Side-chain replacements in a nanobody designed against a YkgJ family protein

The target is a YkgJ family cysteine cluster protein from a Leptospiraceae bacterium.

Target sequence: MPSEEDPKLFERTTVKGLRAVLSPRKSFDFSCTACGKCCRGPGSVYFTPDDLKAVEEHLGLDAAGKADLRGRLIQAEENGYYVHRAGGACRLLGSDNRCTVYPVRPLQCRTYPFWPSSFVSRTDLEALAEECPGTLKGKGRRYSLLSTARRVNKTRRQFLEAQKEPDEHFMI

Starting nanobody, numbered sequentially along the chain: QVQLQESGGGLVQPGGSLRLSCAASGTVSYFFGMGWYRQAPGKERELVASIKSDGSTNYAESVEGRFTISRDNVKNTLYLQMNSLKPEDTAMYYCRDEFWGSWGQGTQVTVSS

Structure prediction before any mutation:
Amino acid sequence: MPSEEDPKLFERTTVKGLRAVLSPRKSFDFSCTACGKCCRGPGSVYFTPDDLKAVEEHLGLDAAGKADLRGRLIQAEENGYYVHRAGGACRLLGSDNRCTVYPVRPLQCRTYPFWPSSFVSRTDLEALAEECPGTLKGKGRRYSLLSTARRVNKTRRQFLEAQKEPDEHFMI
Amino acid sequence: QVQLQESGGGLVQPGGSLRLSCAASGTVSYFFGMGWYRQAPGKERELVASIKSDGSTNYAESVEGRFTISRDNVKNTLYLQMNSLKPEDTAMYYCRDEFWGSWGQGTQVTVSS
């Protein structure tokens, strides 16, 4: 079980840990409200090679369309990830504030809001709730503590698989 | 799944400079970036500076213009250059991986006149 004196014991999200973080709430709730906030502002969205392929297929892109997507919207990185340079808003965000590729959105977007860092402390959880209006308002789908823990831990496994650990001299 | 180790803290006079380092090993989340946080005695831990995967940075108002966050992807090291240090900057400084939520052990910075 995790202890406050050994940070390495927090590598997994546990029901006990979530109980402390979410108290007095007994569940986590979330549904996307289509506010568009996670698709706006500075920062990048990484696409795994599988994510990129799925987006290209979903959009029905021919060779010219694939080249345009890769040259203007998404750049290849050394590890097969792509950086979406959104200078203001993600170029895949529709005018209705909905992702135009929602069914095939990349791993980063598919796993939100169940990212490990959001569930480490009450302060982290509060930051999530400020950023995403679909969380913790009592109006979204409810997730038990166990279901939440399982989803956060699934996110951990998915990102570990997607990142494939590089030579440790080049990490960060 | 990242292990973080801070260094570079110490005792410095007001107006001085320090450079903190955070060595990272294991699987670093390139997706979300990293940050420096600090905690003074009797206060809550606060964000000092962050750098995202695309290189964009963010600074607490109290340190903007004096502190610079940067990273070296070859060495897997995060840095915090701290200039024009003030007694108010005295704190334990921590680095954090913003996806995993992992923390380092911290390095003490003491600014004393």

All structures and effects on binding described here are computational predictions, not laboratory measurements.

Engagement of the target by the Gly26Glu/Phe31Ile/Phe99Tyr variant is predicted to wane. In the parent sequence, Phe31 of CDR1 lies against target Tyr46, Tyr81 and Phe159, while Phe99 of CDR3 sits among target Trp115, Pro116, Thr155 and Phe159. The variant docks differently, with Tyr99 against target Tyr46, Phe159 and Gln163 and Ile31 lacking a stable partner. Binder position 26 makes no persistent contact before or after. Disruption of two aromatic contact sites probably contributes, but the replacements cannot be judged separately here.

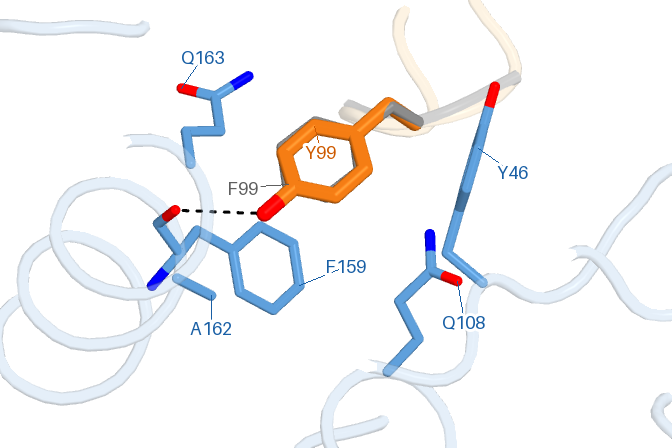
Phe99Tyr near target Tyr46, Phe159 and Gln163, with the parent overlaid on the new pose (old side chain gray, new side chain orange, target residues blue). In every panel, a dashed line is a polar contact in that particular model; a bond that most other predictions lack is treated as absent in the text.

Phe32Tyr, in CDR1, leaves the nanobody binding about as well as before in the model. Phe32 contacts target Gln108, Trp115 and Phe159, whereas Tyr32 retains only Trp115 in a shifted pose. The added hydroxyl seems tolerated but brings no advantage, and the parent sequence is kept.

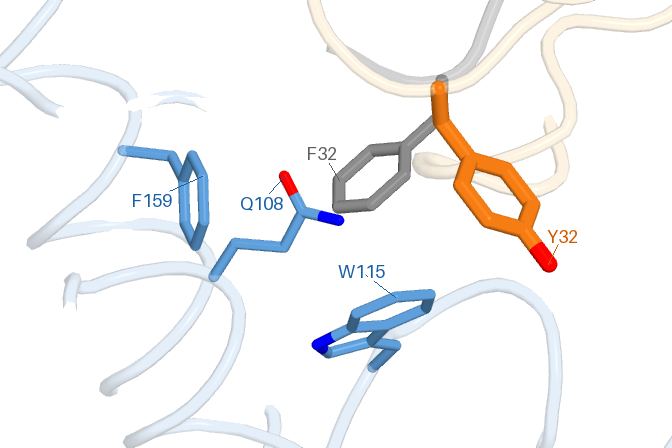
Phe32Tyr beside target Gln108, Trp115 and Phe159.

Introducing Gly101Leu into CDR3 greatly decreases predicted affinity. Gly101 only grazes target Ser117 and Val120, and the variant cannot be placed reliably on the target. Leucine may be too bulky for this spot, or the loop may need a backbone conformation that glycine adopts more easily.

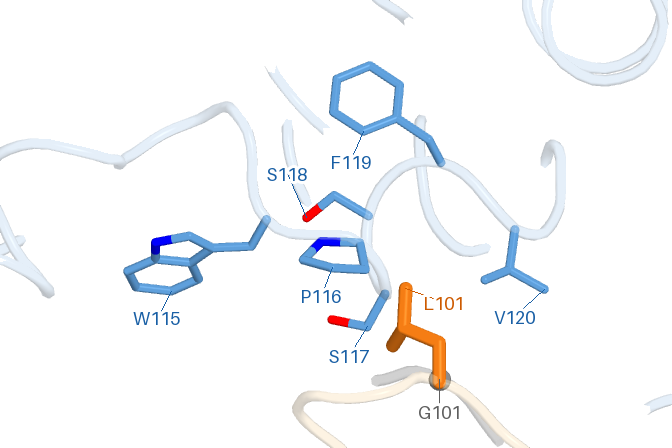
Gly101Leu overlaid on the parent pose, alongside target residues Trp115 through Val120.

Engagement by the Thr27Ser/Lys52Trp/Asp54Asn variant is predicted to fall sharply. In the parent sequence, Thr27 of CDR1 rests on target Leu160 and Gln163, while Lys52 and Asp54 of CDR2 lightly brush the target loop at Pro42 and Gly43. The variant removes two charges and adds a large ring near that loop, but no dependable complex emerges to show which change matters.

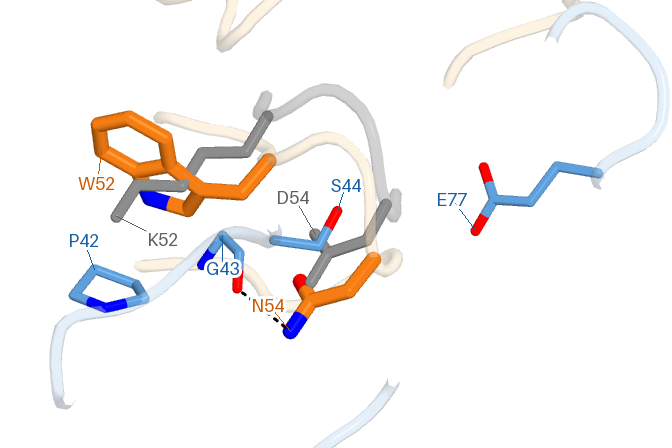
Asp54Asn and Lys52Trp with target Pro42, Gly43, Ser44 and Glu77.

Phe99Tyr alone makes the nanobody bind far worse in the model. The parent's Phe99 combines largely nonpolar packing with main-chain hydrogen bonds to target Ser117. Tyr99 leaves that site in a different pose, contacting target Tyr46, Gln108 and Gln163 and hydrogen bonding to Gln108 and the backbone of Phe159. The original pocket probably accommodates a hydroxyl poorly, and the new bonds do not appear to compensate. The contacts do not explain why the earlier triple variant containing Tyr99 suffers less.

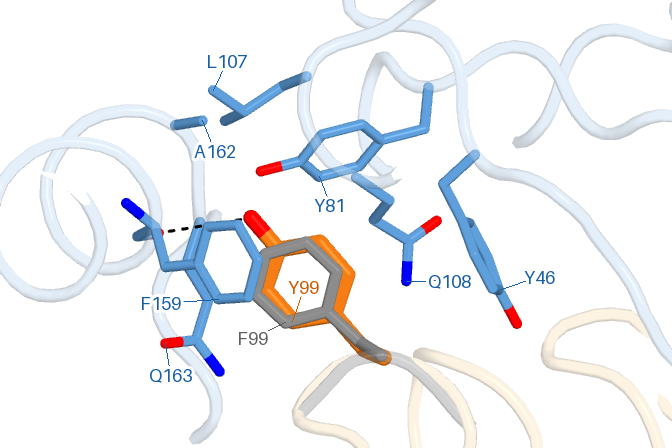
Phe99Tyr near target Tyr46, Gln108, Phe159 and Gln163, with the parent overlaid on the new pose.

Introducing Asp54Asn by itself strongly decreases computed affinity and leaves no reliable docking arrangement. This replacement could therefore account for the loss with Thr27Ser/Lys52Trp/Asp54Asn, although the other two are not shown to be harmless. Asparagine is similar in size but neutral, suggesting a role for the charge or hydrogen-bonding pattern of aspartate. The faint contacts of Asp54 with target Pro42, Gly43 and Ser44 do not explain so large an effect.

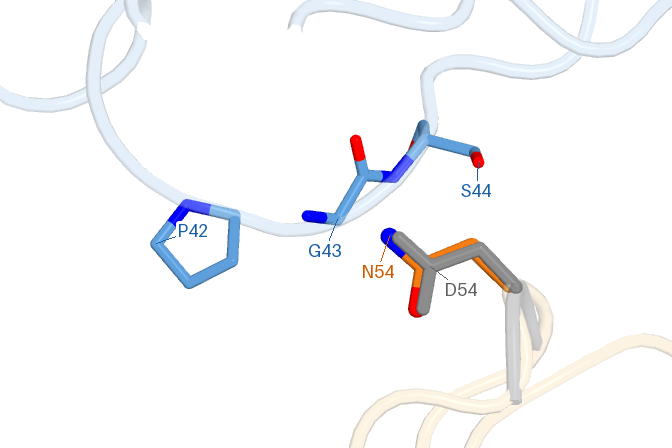
Asp54Asn overlaid on the parent pose beside target Pro42, Gly43 and Ser44.

Predicted engagement by the Phe32Asp variant drops steeply, and its position on the target becomes uncertain. A short carboxylate replaces the ring that meets target Gln108, Trp115 and Phe159. This probably sacrifices aromatic packing while placing a charge where it would be poorly hydrated.

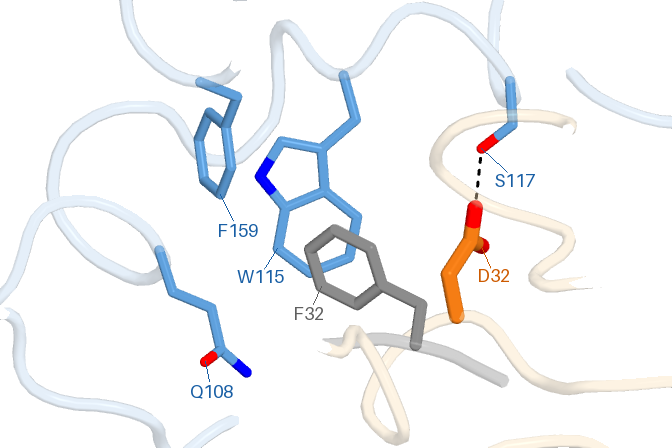
Phe32Asp with target Gln108, Trp115, Ser117 and Phe159.

Thr27Met/Val28Thr/Phe31Trp makes the nanobody bind better in the model, and this variant becomes the parent sequence. In a shifted pose, Trp31 keeps the contacts of Phe31 with target Tyr46 and Phe159 and exchanges Tyr81 for Gln108. Met27 retains target Gln163 but loses Leu160, and Thr28 only skims Gln163, to which the Val28 backbone was hydrogen bonded. The broader indole may fit better against the target's aromatic residues, but no variant isolates its contribution.

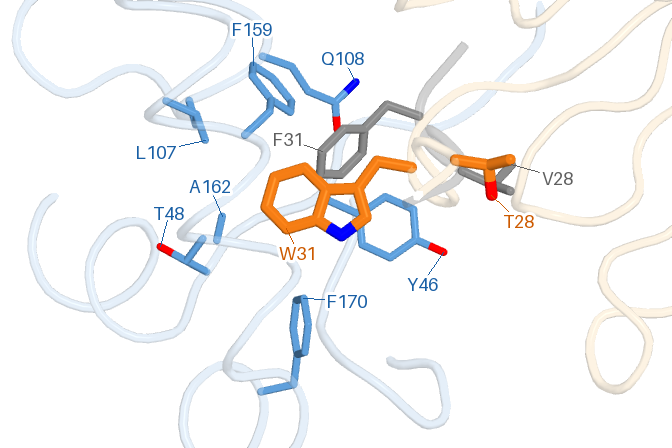
Phe31Trp and Val28Thr with target Tyr46, Thr48, Gln108 and Phe159.

Introducing Asp54Thr/Trp100Met/Gly101Ser into the new parent sequence greatly decreases predicted affinity, with no credible pose remaining. Trp100 of CDR3 lies against target Pro116, Arg156 and Leu160 in the parent, whereas binder Asp54 and Gly101 make only marginal contact. Methionine lacks the flat surface of the indole, and the other two positions have already proved sensitive, so any of the three could contribute.

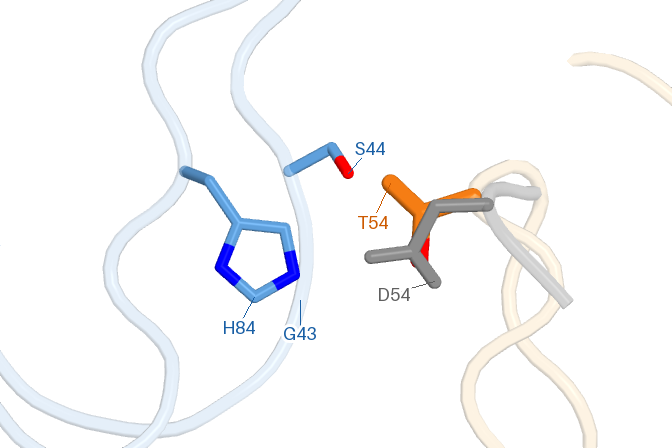
Asp54Thr overlaid on the parent pose near target Gly43, Ser44 and His84.

Engagement by the Ser53Ile variant is expected to weaken severely. Ser53 of CDR2 sits just within reach of target Ser44, while Ile53 meets target Tyr82 in a shifted pose. A branched nonpolar side chain may displace the loop from a position that suits a small polar one, outweighing the added contact.

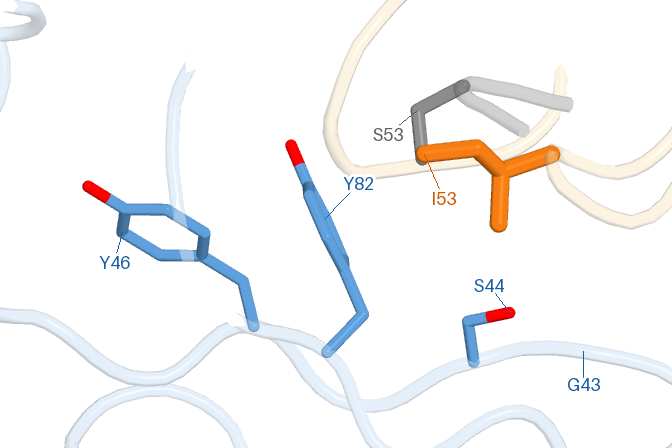
Ser53Ile among target Gly43, Ser44, Tyr46 and Tyr82.

Phe32His makes modelled binding much worse. The pose shifts, and His32 holds none of the contacts that Phe32 makes with target Gln108, Trp115 and Phe159. Together with the tyrosine and aspartate variants, this suggests that the site prefers a six-membered aromatic ring, with imidazole too small or too polar to substitute.

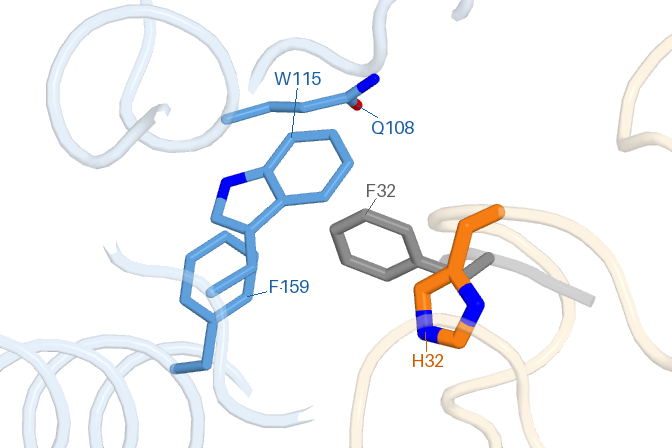
Phe32His beside target Gln108, Trp115 and Phe159.

Introducing Lys52Thr/Glu98Asn/Phe99Ser sharply lowers predicted affinity and leaves the complex poorly defined. In the parent sequence, Lys52 leans on target Pro42, and the backbones of Glu98 and Phe99 bond to target Ser117. Serine could not fill the space that Phe99 occupies among target Trp115, Pro116, Thr155 and Phe159. That is a plausible cause, although the other replacements may share in it.

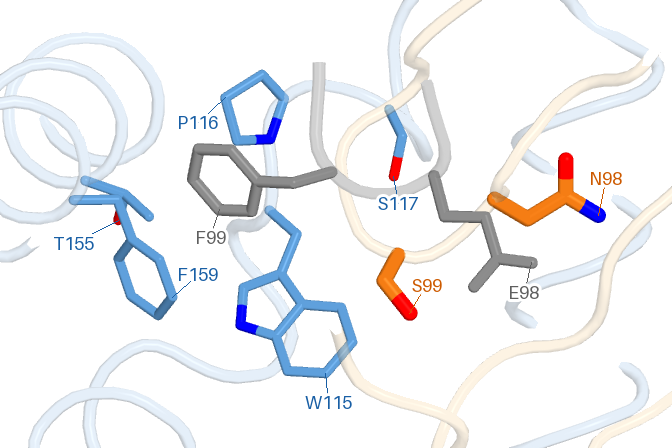
Phe99Ser and Glu98Asn with target Trp115, Pro116, Ser117, Thr155 and Phe159.

Engagement by the Met27Val variant is predicted to intensify, and it is carried forward as the parent sequence. Met27 rests against target Gln163, whereas Val27 only brushes Leu160 and Gln163, so its own contacts do not explain the gain. The shorter side chain may let the loops settle more favorably. Consistent with this, the backbone of binder Thr28 now bonds to target Gln163, and binder Asp54 bonds to the backbone of target Gly43.

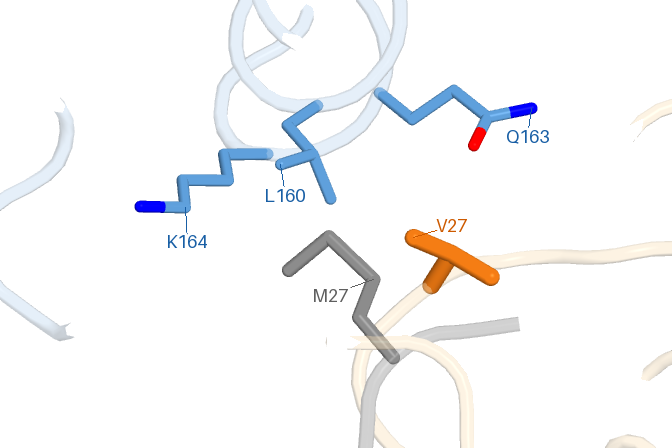
Met27Val near target Leu160, Gln163 and Lys164.

Trp100His makes the nanobody bind far worse in the model, which finds no convincing placement for it. Trp100 spans target Arg156, Phe159 and Leu160 along a helix. An indole suits both nonpolar side chains and the face of an arginine, and the smaller, more polar histidine probably cannot cover the same surface.

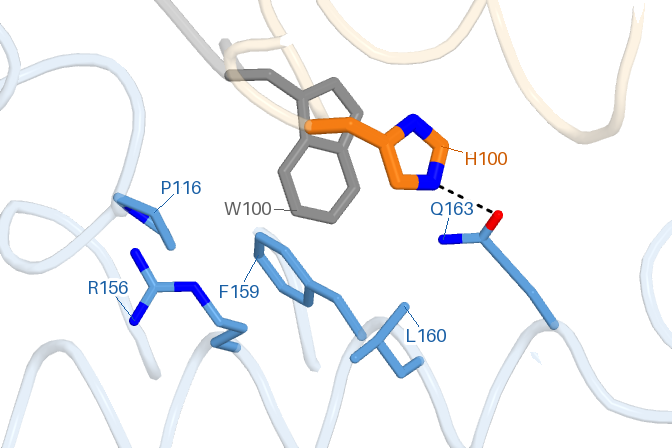
Trp100His with target Pro116, Arg156, Phe159 and Leu160.

Introducing Trp31Phe/Asp54Gly/Trp100Leu greatly decreases computed affinity. As the pose shifts, Phe31 keeps target Thr48 and Phe159 but exchanges Tyr46 for Gln163. Gly54 gives up the contacts with target Pro42 and Gly43, and Leu100 retains only target Arg156. Binder Tyr30 also loses target Tyr46, and binder Ser53 loses a hydrogen bond to the backbone of target Ser44. The losses span all three CDRs and cannot be assigned to one replacement.

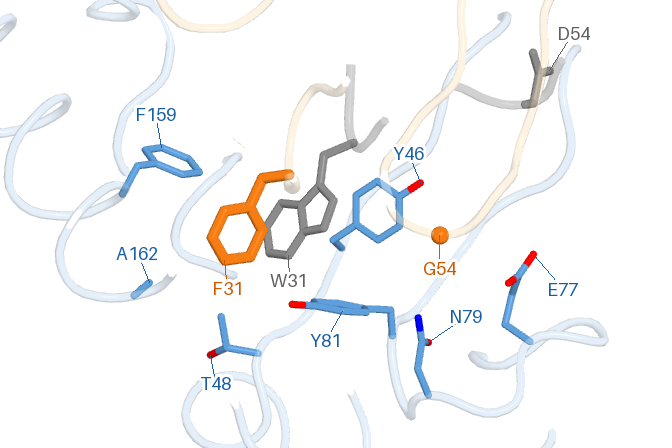
Trp31Phe and Asp54Gly with target Tyr46, Thr48, Asn79 and Phe159.

Engagement by the Val27Ile/Thr28Ile/Phe32Tyr variant is predicted to decline. Ile27 sits more fully against target Leu160 and Gln163, and binder Trp100 gains target Pro116. However, Ile28 loses the packing and backbone hydrogen bond that Thr28 makes with target Gln163, and Tyr32 again keeps only target Trp115. Phe32Tyr alone is roughly neutral in the starting sequence, so the decline may reflect the isoleucines or the combination.

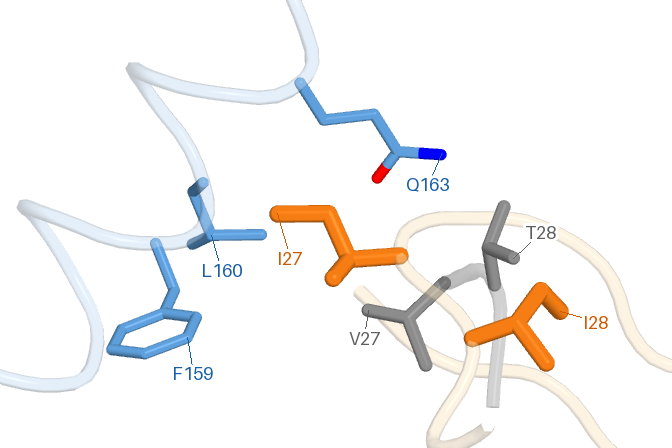
Val27Ile and Thr28Ile beside target Phe159, Leu160 and Gln163.

Trp100Ser makes predicted binding much worse, and no trustworthy pose is obtained. Serine removes nearly all of the side chain that covers target Arg156, Phe159 and Leu160. As with histidine, the result suggests that this helix needs a large, mostly nonpolar partner.

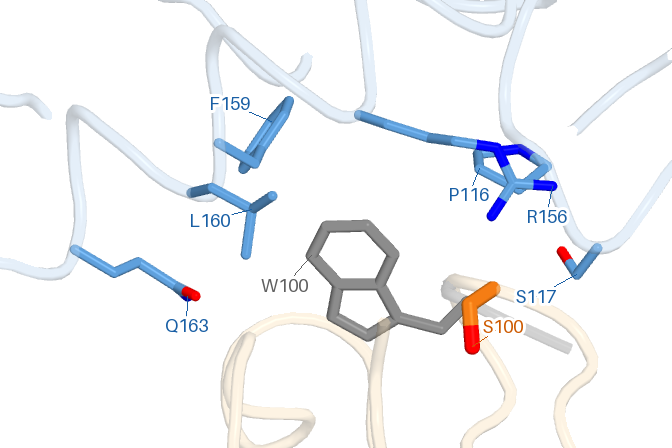
Trp100Ser overlaid on the parent pose near target Pro116, Arg156, Phe159 and Leu160.

The best design overall carries Thr27Val/Val28Thr/Phe31Trp relative to the starting nanobody. It is predicted to bind better than the start, and its interface is modelled with moderate confidence.

Final sequence: QVQLQESGGGLVQPGGSLRLSCAASGVTSYWFGMGWYRQAPGKERELVASIKSDGSTNYAESVEGRFTISRDNVKNTLYLQMNSLKPEDTAMYYCRDEFWGSWGQGTQVTVSS

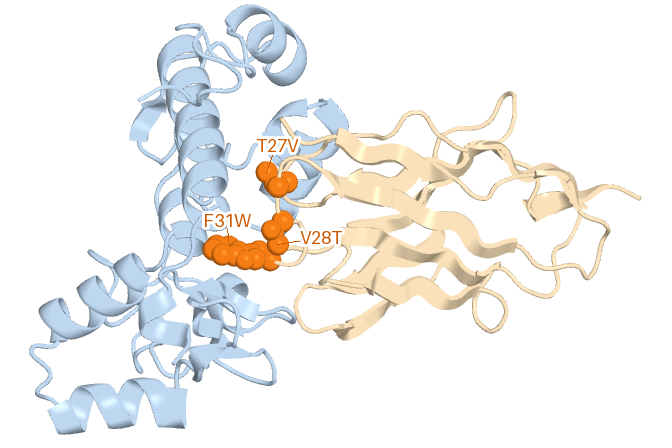
The final complex, with the target pale blue, the nanobody pale orange and the side chains that differ from the start as orange spheres.

The predictions favor a binder that presents an aromatic cluster around target Phe159. Binder Phe99 fills the site by target Trp115, Pro116 and Thr155, binder Trp100 covers target Arg156 and Leu160, and binder Phe32 meets target Gln108 and Trp115, with tyrosine tolerated at position 32 in the starting sequence. Binder Tyr30 and Trp31 extend the cluster to target Tyr46, although the support for tryptophan comes only from combined replacements.

Around this core, the favored design keeps polar anchors: the backbones of binder Glu98 and Phe99 bond to target Ser117, binder Arg96 forms a salt bridge with target Asp124, and the backbone of binder Thr28 bonds to target Gln163. The predictions also favor serine at binder position 53 and aspartate at 54, facing the target backbone at Ser44 and Gly43, and valine over methionine at binder position 27. In the binder, they disfavor smaller or more polar side chains at 100, histidine or aspartate at 32, a hydroxyl on the ring at 99, loss of the carboxylate at 54, and added bulk at Ser53 or Gly101.